# A nanobody interface with a Sporosarcina DUF1805 protein

The target was a DUF1805 domain-containing protein from an unclassified Sporosarcina, possibly a single domain of it: MIDLKAIDIEGHIFFSALFELPKTTLIYVGNNKGYIMCSTLDIGQLNEKLEDSNVIAGIAVEVKTVDQLLEASLEAITYEAEELGIKKGMIGREALLKMV

The starting binder was a 120-residue nanobody (VHH): EVQLVESGGGLVQAGGSLRLSCAASGFTVSTYRMTWYRQAPGKEREWVAAISRSGSTNYADSVKGRFTISRDNSKNTVYLQMNSLKPEDTAVYYCNVKSRRSLFDYESYWGQGTQVTVSS

A model of the two together, with the target as the first chain:
């Protein structure tokens, strides 16, 4: 199943994506500025270009639904997210509101 | 060994100016994103300004138009020019560099900080 929605958080529009695959679920919520996602979507790797990436992002573990991602504590964040006041351990919904 | 040493802090009247310096050793400042943070007593450390490898600058809304980050690659030094200072700018100012291995895997290095006090 693929589920794509616009969601409203305190008057701000975000886009969610959920992909149910045979053995995993992939989950993303974001806007044009940044995103949060499940850890299974994390494709982080060593790359010289990452120093100028400007990616505002966070990941949560063991989430199966969009609602779970929104309420989960972020296990990791990019340092661009940190510069916006997003913190490790922050609830995903709260982190998204820093991206508006 | 990575080291960052801030200087140039002091006491200044509101409306005044200060220039902070961050002397770096153990790495080349032009090859990393360099950042200033500040921390007022009883508050969390907050981001103030950054300069990218390419020289692009970015500022927190509270300091935009008043503060300017710059670097001098020949001296391996980053600066924060602070104009039109307000009592709310009173804080310890820290220089910071991050070394990234992946989007979510990085190390952070800090200086000891320099005190800025703005009197009303």
């Amino acid at each position: 199943m693929i589920d794509l929605k616009a969601i409203d958080i305190e008057g701000h529009i975000f886009f969610s994506a959920l992909f149910e695959l045979p053995k995993t679920t992939l989950i993303y919520v974001g806007n044009n500025k940044g995103y949060i996602m499940c850890s299974t979507l994390d494709i982080g790797q060593l790359n010289e270009k990452l120093e100028d990436s400007n990616v505002i992002a966070g990941i949560a573990v063991e989430v199966k639904t969009v609602d779970q991602l929104l309420e989960a504590s972020l296990e990791a964040i990019t340092y661009e997210a940190e510069e916006l006041g997003i913190k490790k351990g922050m609830i995903g919904r709260e982190a998204l509101l820093k991206m508006v | 060994e990575v080291q960052l040493v801030e200087s140039g802090g002091g006491l200044v009247q509101a409306g005044g100016s200060l220039r902070l310096s961050c002397a770096a050793s153990g790495f080349t400042v032009s090859t990393y994103r360099m950042t200033w943070y500040r921390q007022a007593p009883g508050k969390e450390r907050e981001w103030v300004a950054a300069i990218s490898r390419s020289g692009s600058t970015n500022y927190a809304d509270s300091v935009k138009g008043r503060f300017t980050i710059s670097r001098d690659n020949s001296k391996n030094t980053v600066y924060l020019q602070m104009n039109s200072l307000k009592p709310e700018d009173t804080a310890v100012y820290y220089c910071n560099v991050k070394s990234r291995r992946s989007l979510f895997d990085y190390e952070s290095y800090w200086g000891q900080g320099t005190q800025v006090t703005v009197s009303s």

The site included a strand surface around target Ala57, Ile59, Ala76 and Ile77, a loop around Leu50, and an acidic helix carrying Tyr79, Glu80, Glu82 and Glu83. Numbering is sequential along each chain and follows no antibody scheme.

All structures and binding effects here came from computation, not measurement. In each round, a script made one or two substitutions in the parent, the best design up to that point.

## CDR1 and CDR3 against the target

Round 1 changed binder Phe104 to Ile. This CDR3 ring had rested against target Met37, Asp42, Ala57, Gly58, Ile59, Ala76, Ile77 and Thr78. According to the prediction, the variant bound worse than the parent, which was kept. Its pose was too uncertain to assign contacts, but a shorter, branched side chain plausibly could not cover so broad a patch.

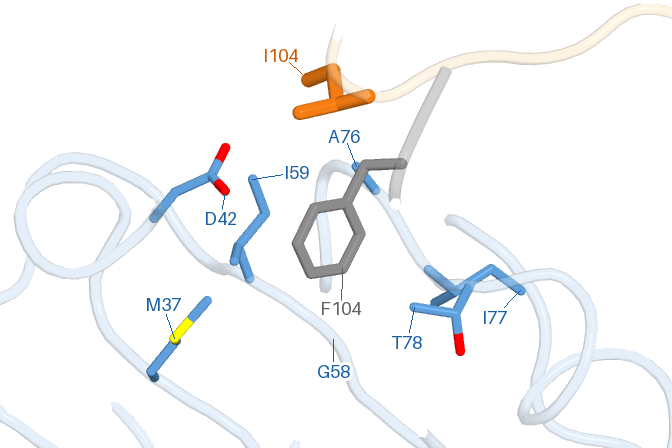
Phe104 to Ile, with the variant laid onto the parent's pose near target Ile59, Ala76 and Ile77; old side chains are gray, new ones orange and target residues blue. The close-ups each come from a single predicted structure, whose polar contacts are dashed; the description keeps to bonds found in a majority of the models.

Round 2 changed binder Thr35 to Ser in CDR1, where the threonine had only grazed target Glu83. Compared with the parent, predicted binding was stronger, and Ser35 was carried forward. Serine grazed the same glutamate, while binder Arg53 lost its packing against target Asp52. These contacts did not explain the gain.

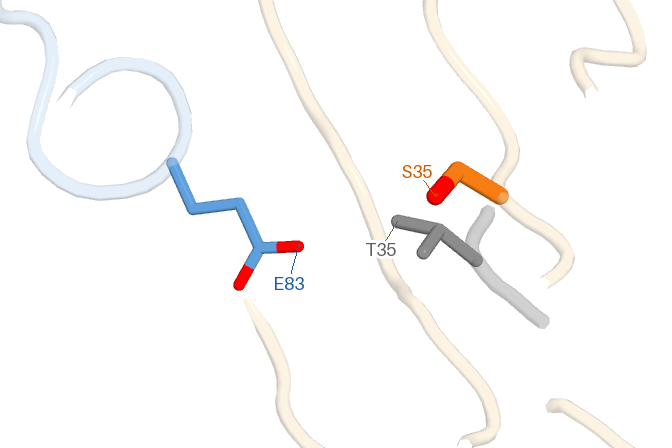
Thr35 to Ser, shown with target Glu83.

Round 3 changed binder Leu103 to Ile and Tyr106 to Trp, both in CDR3. The leucine had touched target Gly44, Val55 and Thr78, and the tyrosine Thr78 and Tyr79. The variant was predicted to be a tighter binder and became the parent.

Ile103 traded target Val55 for Leu50. Trp106 kept the tyrosine's contacts, reached target Glu82 and hydrogen-bonded to the Ile77 backbone. Binder Lys98 also gained a salt bridge to target Glu83, and binder Arg53 a contact with Glu51. The indole's larger face and NH donor may have suited this spot, but neither substitution could be credited alone.

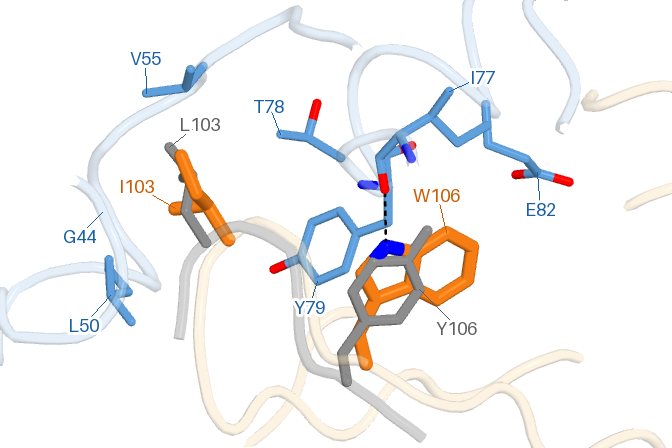
Leu103 to Ile and Tyr106 to Trp, with target Leu50, Ile77, Thr78, Tyr79 and Glu82.

Round 4 changed binder Arg33 to Ser and Trp106 to His. The CDR1 arginine had lain against target Tyr79 and paired with Glu83, while the tryptophan had spanned Ile77 to Tyr79 and Glu82. The modelled interaction lost strength, so neither substitution was retained.

In a shifted pose, Ser33 hydrogen-bonded to target Tyr79 and Glu83, and His106 kept the tryptophan's partners and added a hydrogen bond to Glu82. However, Arg33's salt bridge was gone, as were the links from binder Glu44 to target Lys87 and from binder Tyr37 to Glu82. The new hydrogen bonds apparently did not make up for these, though either substitution could have been responsible.

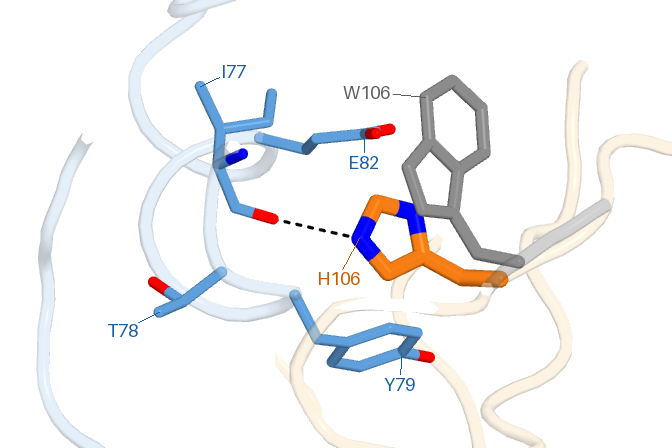
Trp106 to His, with the parent laid onto the new pose beside target Ile77, Thr78, Tyr79 and Glu82.

## The strand surface and the acidic helix

Round 5 changed binder Phe104 to Trp. In this parent, the phenyl ring covered target Ala57 to Ile59 and Ala76 to Thr78. The predicted effect on binding was about neutral, and Phe104 stayed. Tryptophan touched the same residues, suggesting that the patch accepted a larger aromatic ring without rewarding the extra bulk.

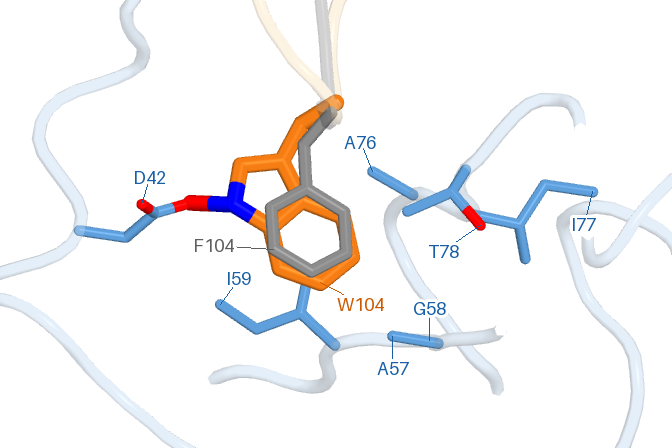
Phe104 to Trp, with target Ala57 to Ile59 and Ala76 to Thr78.

Round 6 changed binder Phe104 to Leu, replacing the ring on those same two stretches of the target. According to the prediction, the variant bound far worse than the parent and was dropped. Leucine reached only target Ile59, Ala76 and Ile77, and binder Ile103 came away from Gly44. Although binder Lys98 gained a salt bridge to target Glu82, hydrophobicity without a broad, flat face seemed insufficient here.

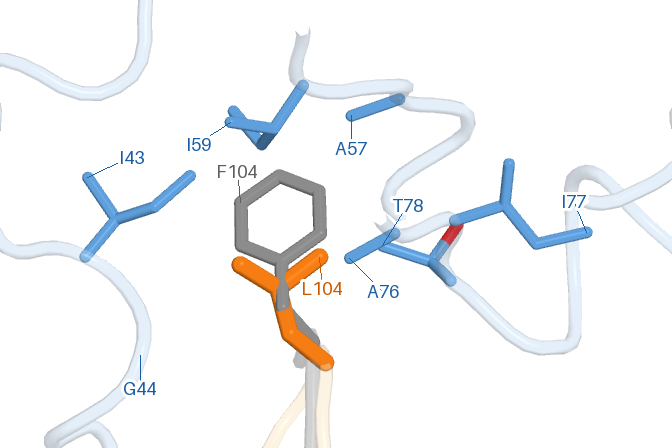
Phe104 to Leu, with target Ala57, Ile59, Ala76, Ile77 and Thr78.

Round 7 changed binder Lys98 to Arg. This CDR3 lysine had rested on target Tyr79 and formed a salt bridge with Glu83. Against the parent, computed binding was weaker, so lysine remained. Arginine kept both contacts and added a salt bridge to target Glu82, which left the loss unexplained. Its bulkier guanidinium group may have fitted less comfortably.

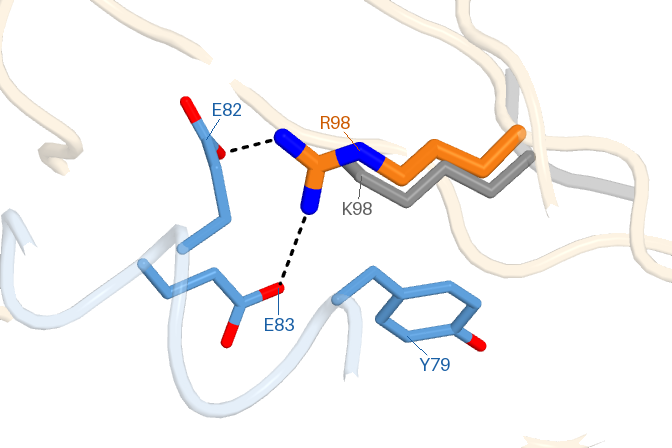
Lys98 to Arg, with target Tyr79, Glu82 and Glu83.

Round 8 changed binder Phe104 to Gln, putting an amide where the ring had covered the target strands around Ile59 and Ile77. The variant was predicted to bind more loosely and was not kept.

The pose moved, and glutamine left the strands to hydrogen-bond with the backbone of target Leu41, Ile43 and Gly44. Binder Arg33 gained salt bridges to target Glu51 and Glu80, but binder Lys98 lost Glu83 and binder Arg100 lost its bond to the Leu50 backbone. A polar group was probably a poor match for the largely nonpolar patch.

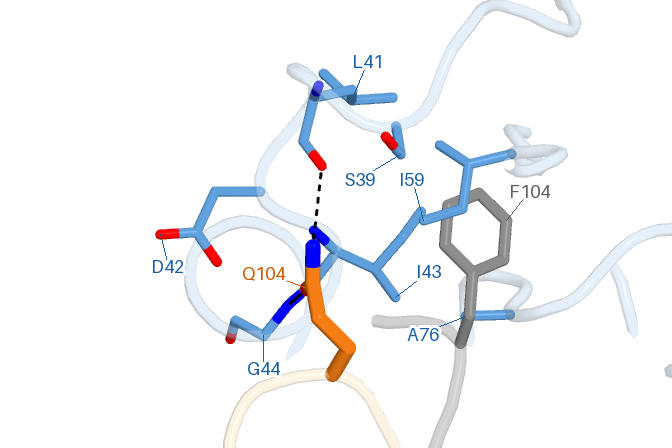
Phe104 to Gln, with the parent laid onto the new pose near target Leu41, Asp42, Ile43 and Gly44.

Round 9 changed binder Lys98 to Leu, removing the charge that had paired with target Glu83 beside Tyr79. The modelled interaction lost a great deal of strength, and the parent stood. Leucine still touched Tyr79 but could form no salt bridge. Binder Arg33 also lost target Tyr79 and Glu83, while binder Tyr37 moved its hydrogen bonding from Glu82 to those residues. The lysine therefore seemed to support a wider network on the helix.

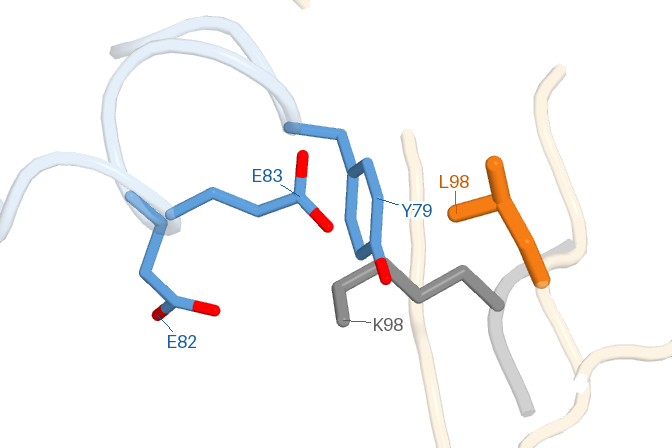
Lys98 to Leu, with target Tyr79, Glu82 and Glu83.

Round 10 changed binder Arg33 to Gln and Arg100 to Lys. Both arginines had lain against target Tyr79. Arg33 had paired with Glu83, while Arg100 in CDR3 had paired with Glu80 and both touched Leu50 and hydrogen-bonded to its backbone. The predicted effect was unfavorable, and both arginines stayed.

The pose shifted. Gln33 touched target Tyr79, Glu82 and Glu83 without a salt bridge. Lys100 kept Tyr79 and Glu80 but exchanged Leu50 for the Ser53 backbone, and binder Glu44 lost target Lys87. Reduced charge pairing was a plausible cause, though the two substitutions could not be separated.

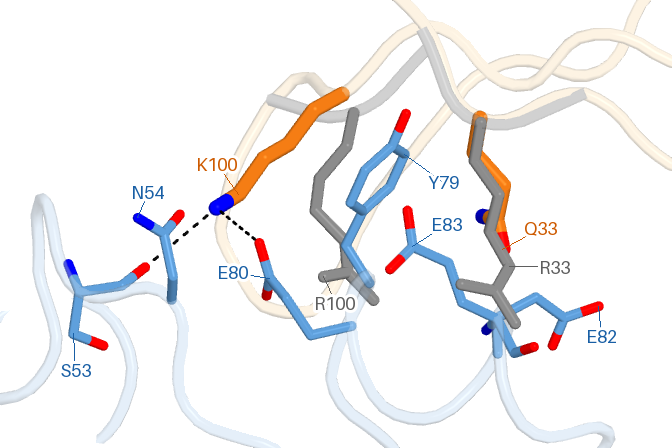
Arg33 to Gln and Arg100 to Lys, with the parent laid onto the new pose near target Ser53, Tyr79, Glu80 and Glu83.

Round 11 changed binder Phe104 to Val, where the ring had spanned target Ala57 to Ile59 and Ala76 to Thr78. According to the prediction, the variant bound far worse, and it was discarded. Valine reached only target Ala76 and Ile77, while binder Ile103 lost its packing on Gly44 and binder Tyr37 its packing on Glu82. It was probably too short to cover the patch.

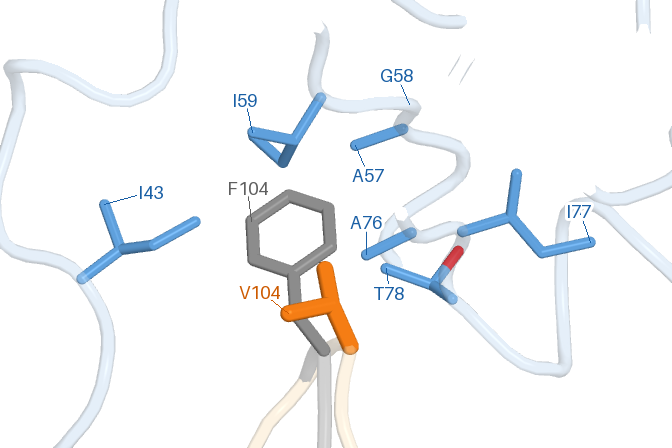
Phe104 to Val, with target Ala57 to Ile59 and Ala76 to Thr78.

## CDR2 and the neighboring loops

Round 12 changed binder Ser52 to Asp, at a CDR2 position with no stable target contact. Relative to the parent, predicted binding was stronger, and the substitution was carried forward. The aspartate made no stable contact either, so the interface offered no explanation. An indirect effect on the binder's own loops was possible.

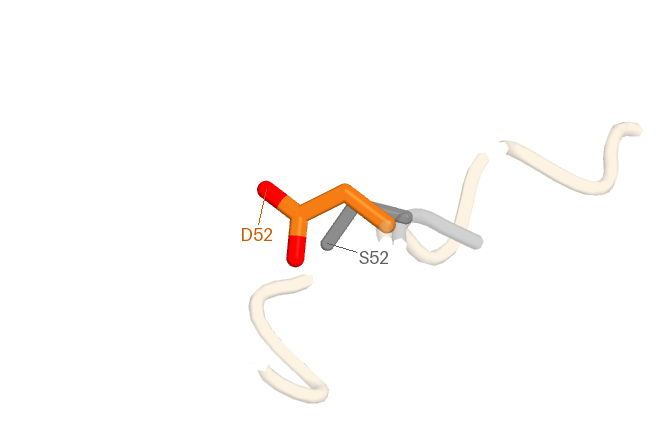
Ser52 to Asp, with no target residue close enough to be drawn.

Round 13 changed binder Phe104 to Gln in the new parent, where the ring still covered the target strands around Ile59 and Ile77. The variant was predicted to be a far looser binder and was set aside. The pose shifted, leaving glutamine against target Gly44 alone. Binder Arg33 took over target Glu80 from binder Arg100, and binder Glu44 lost target Lys87. As in round 8, the ring appeared to help hold the whole binder in place.

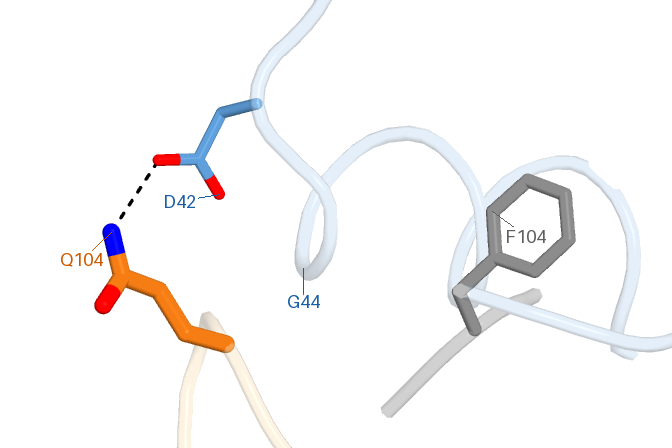
Phe104 to Gln, with the parent laid onto the new pose near target Asp42 and Gly44.

## The helix face and the Leu50 loop

Round 14 changed binder Lys98 to Ser. The lysine now bridged both target Glu82 and Glu83 while resting on Tyr79. The modelled interaction was much weaker than the parent's, so Lys98 stayed. No reliable pose emerged, but serine lacked both the reach and the charge to replace those bridges. Taken with the arginine and leucine results, this suggested a need for positive charge on a slender side chain.

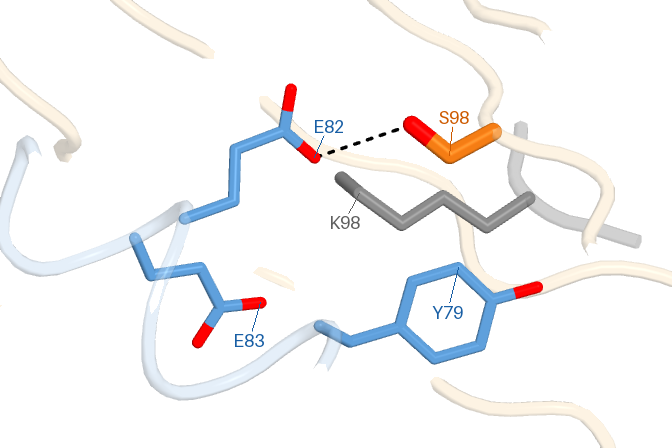
Lys98 to Ser, with target Tyr79, Glu82 and Glu83.

Round 15 changed binder Ser35 to Arg, where the serine had made only marginal contact with target Glu83. The predicted effect was strongly unfavorable, and serine was retained. Arg35 formed a salt bridge with Glu83, but binder Arg33 lost both that glutamate and Tyr79, and binder Tyr37 lost its hydrogen bond to Glu82. The long side chain probably displaced established partners. A preference for small size would also fit serine's advantage over threonine.

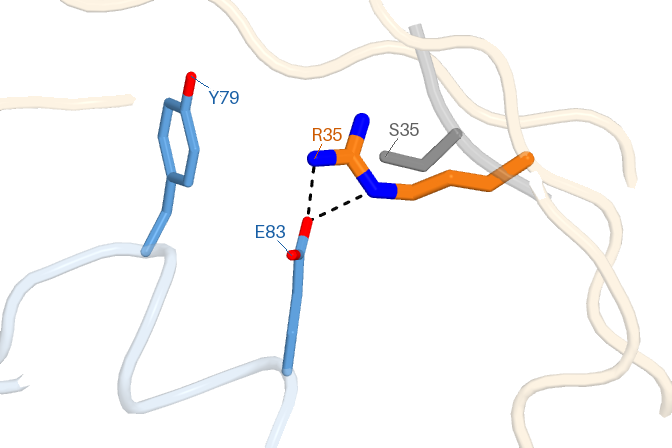
Ser35 to Arg, with target Tyr79 and Glu83.

Round 16 changed binder Arg100 to Glu. The arginine had linked target Leu50 with Tyr79 and Glu80. According to the prediction, the variant bound worse than the parent, which was kept. Glutamate retained only the Tyr79 contact. It could not donate a hydrogen bond to the Leu50 backbone, and its charge was probably repelled by Glu80.

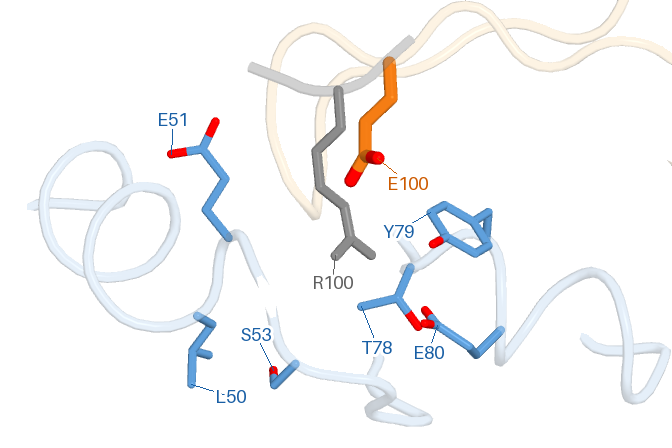
Arg100 to Glu, with target Leu50, Glu51, Tyr79 and Glu80.

Round 17 changed binder Ser102 to His in CDR3, where the serine had touched target Gln45. Against the parent, computed binding was stronger, and the substitution was kept. Histidine lay against target Asn47 instead, and binder Arg100 gained a salt bridge to target Asp52. The larger polar ring may have settled CDR3 closer to this acidic loop.

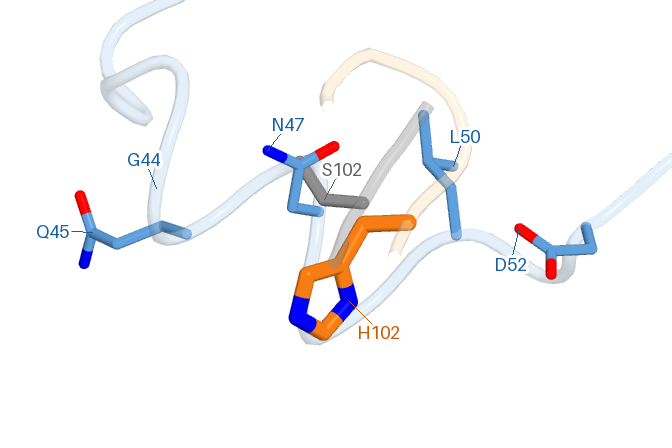
Ser102 to His, with target Gln45, Asn47, Leu50 and Asp52.

## The resulting interface

The best design combined Thr35 to Ser, Ser52 to Asp, Ser102 to His, Leu103 to Ile and Tyr106 to Trp. It was predicted to bind far better than the starting nanobody, with a confidently modelled interface.

Its sequence was: EVQLVESGGGLVQAGGSLRLSCAASGFTVSTYRMSWYRQAPGKEREWVAAIDRSGSTNYADSVKGRFTISRDNSKNTVYLQMNSLKPEDTAVYYCNVKSRRHIFDWESYWGQGTQVTVSS

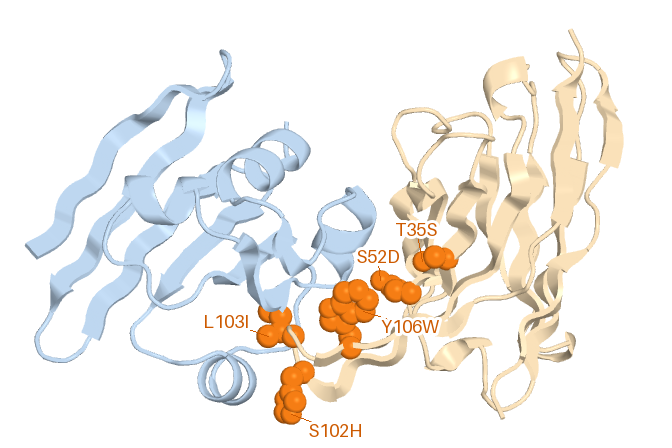
The final complex, with the target pale blue, the binder pale orange and side chains that differ from the start as orange spheres.

On the target's strand surface, the predictions favored a large aromatic at binder position 104, with Phe and Trp about equal. Beside it, they favored Ile103 on target Leu50, Val55 and Thr78 together with Trp106 along Ile77, Tyr79 and Glu82, a pair that was only introduced jointly. His102 was preferred to serine near target Asn47.

On the acidic helix, the predictions favored well-placed positive charges around target Tyr79. Binder Lys98 paired with Glu82 and Glu83, and Arg100 with Glu80 and the loop's Asp52. Binder Arg33 paired with Glu83, although its contribution was never isolated. In the binder framework, Tyr37, Trp47 and Glu44 met target Glu82, Glu83 and Lys87, respectively, and were never varied. A small Ser35 and an Asp at binder position 52 were also favored, for reasons the contacts did not reveal.

The predictions argued against aliphatic or polar replacements for binder Phe104, neutral residues at 98 and an acid at 100. They also argued against arginine at 35 or 98, where a new salt bridge came with weaker predicted binding.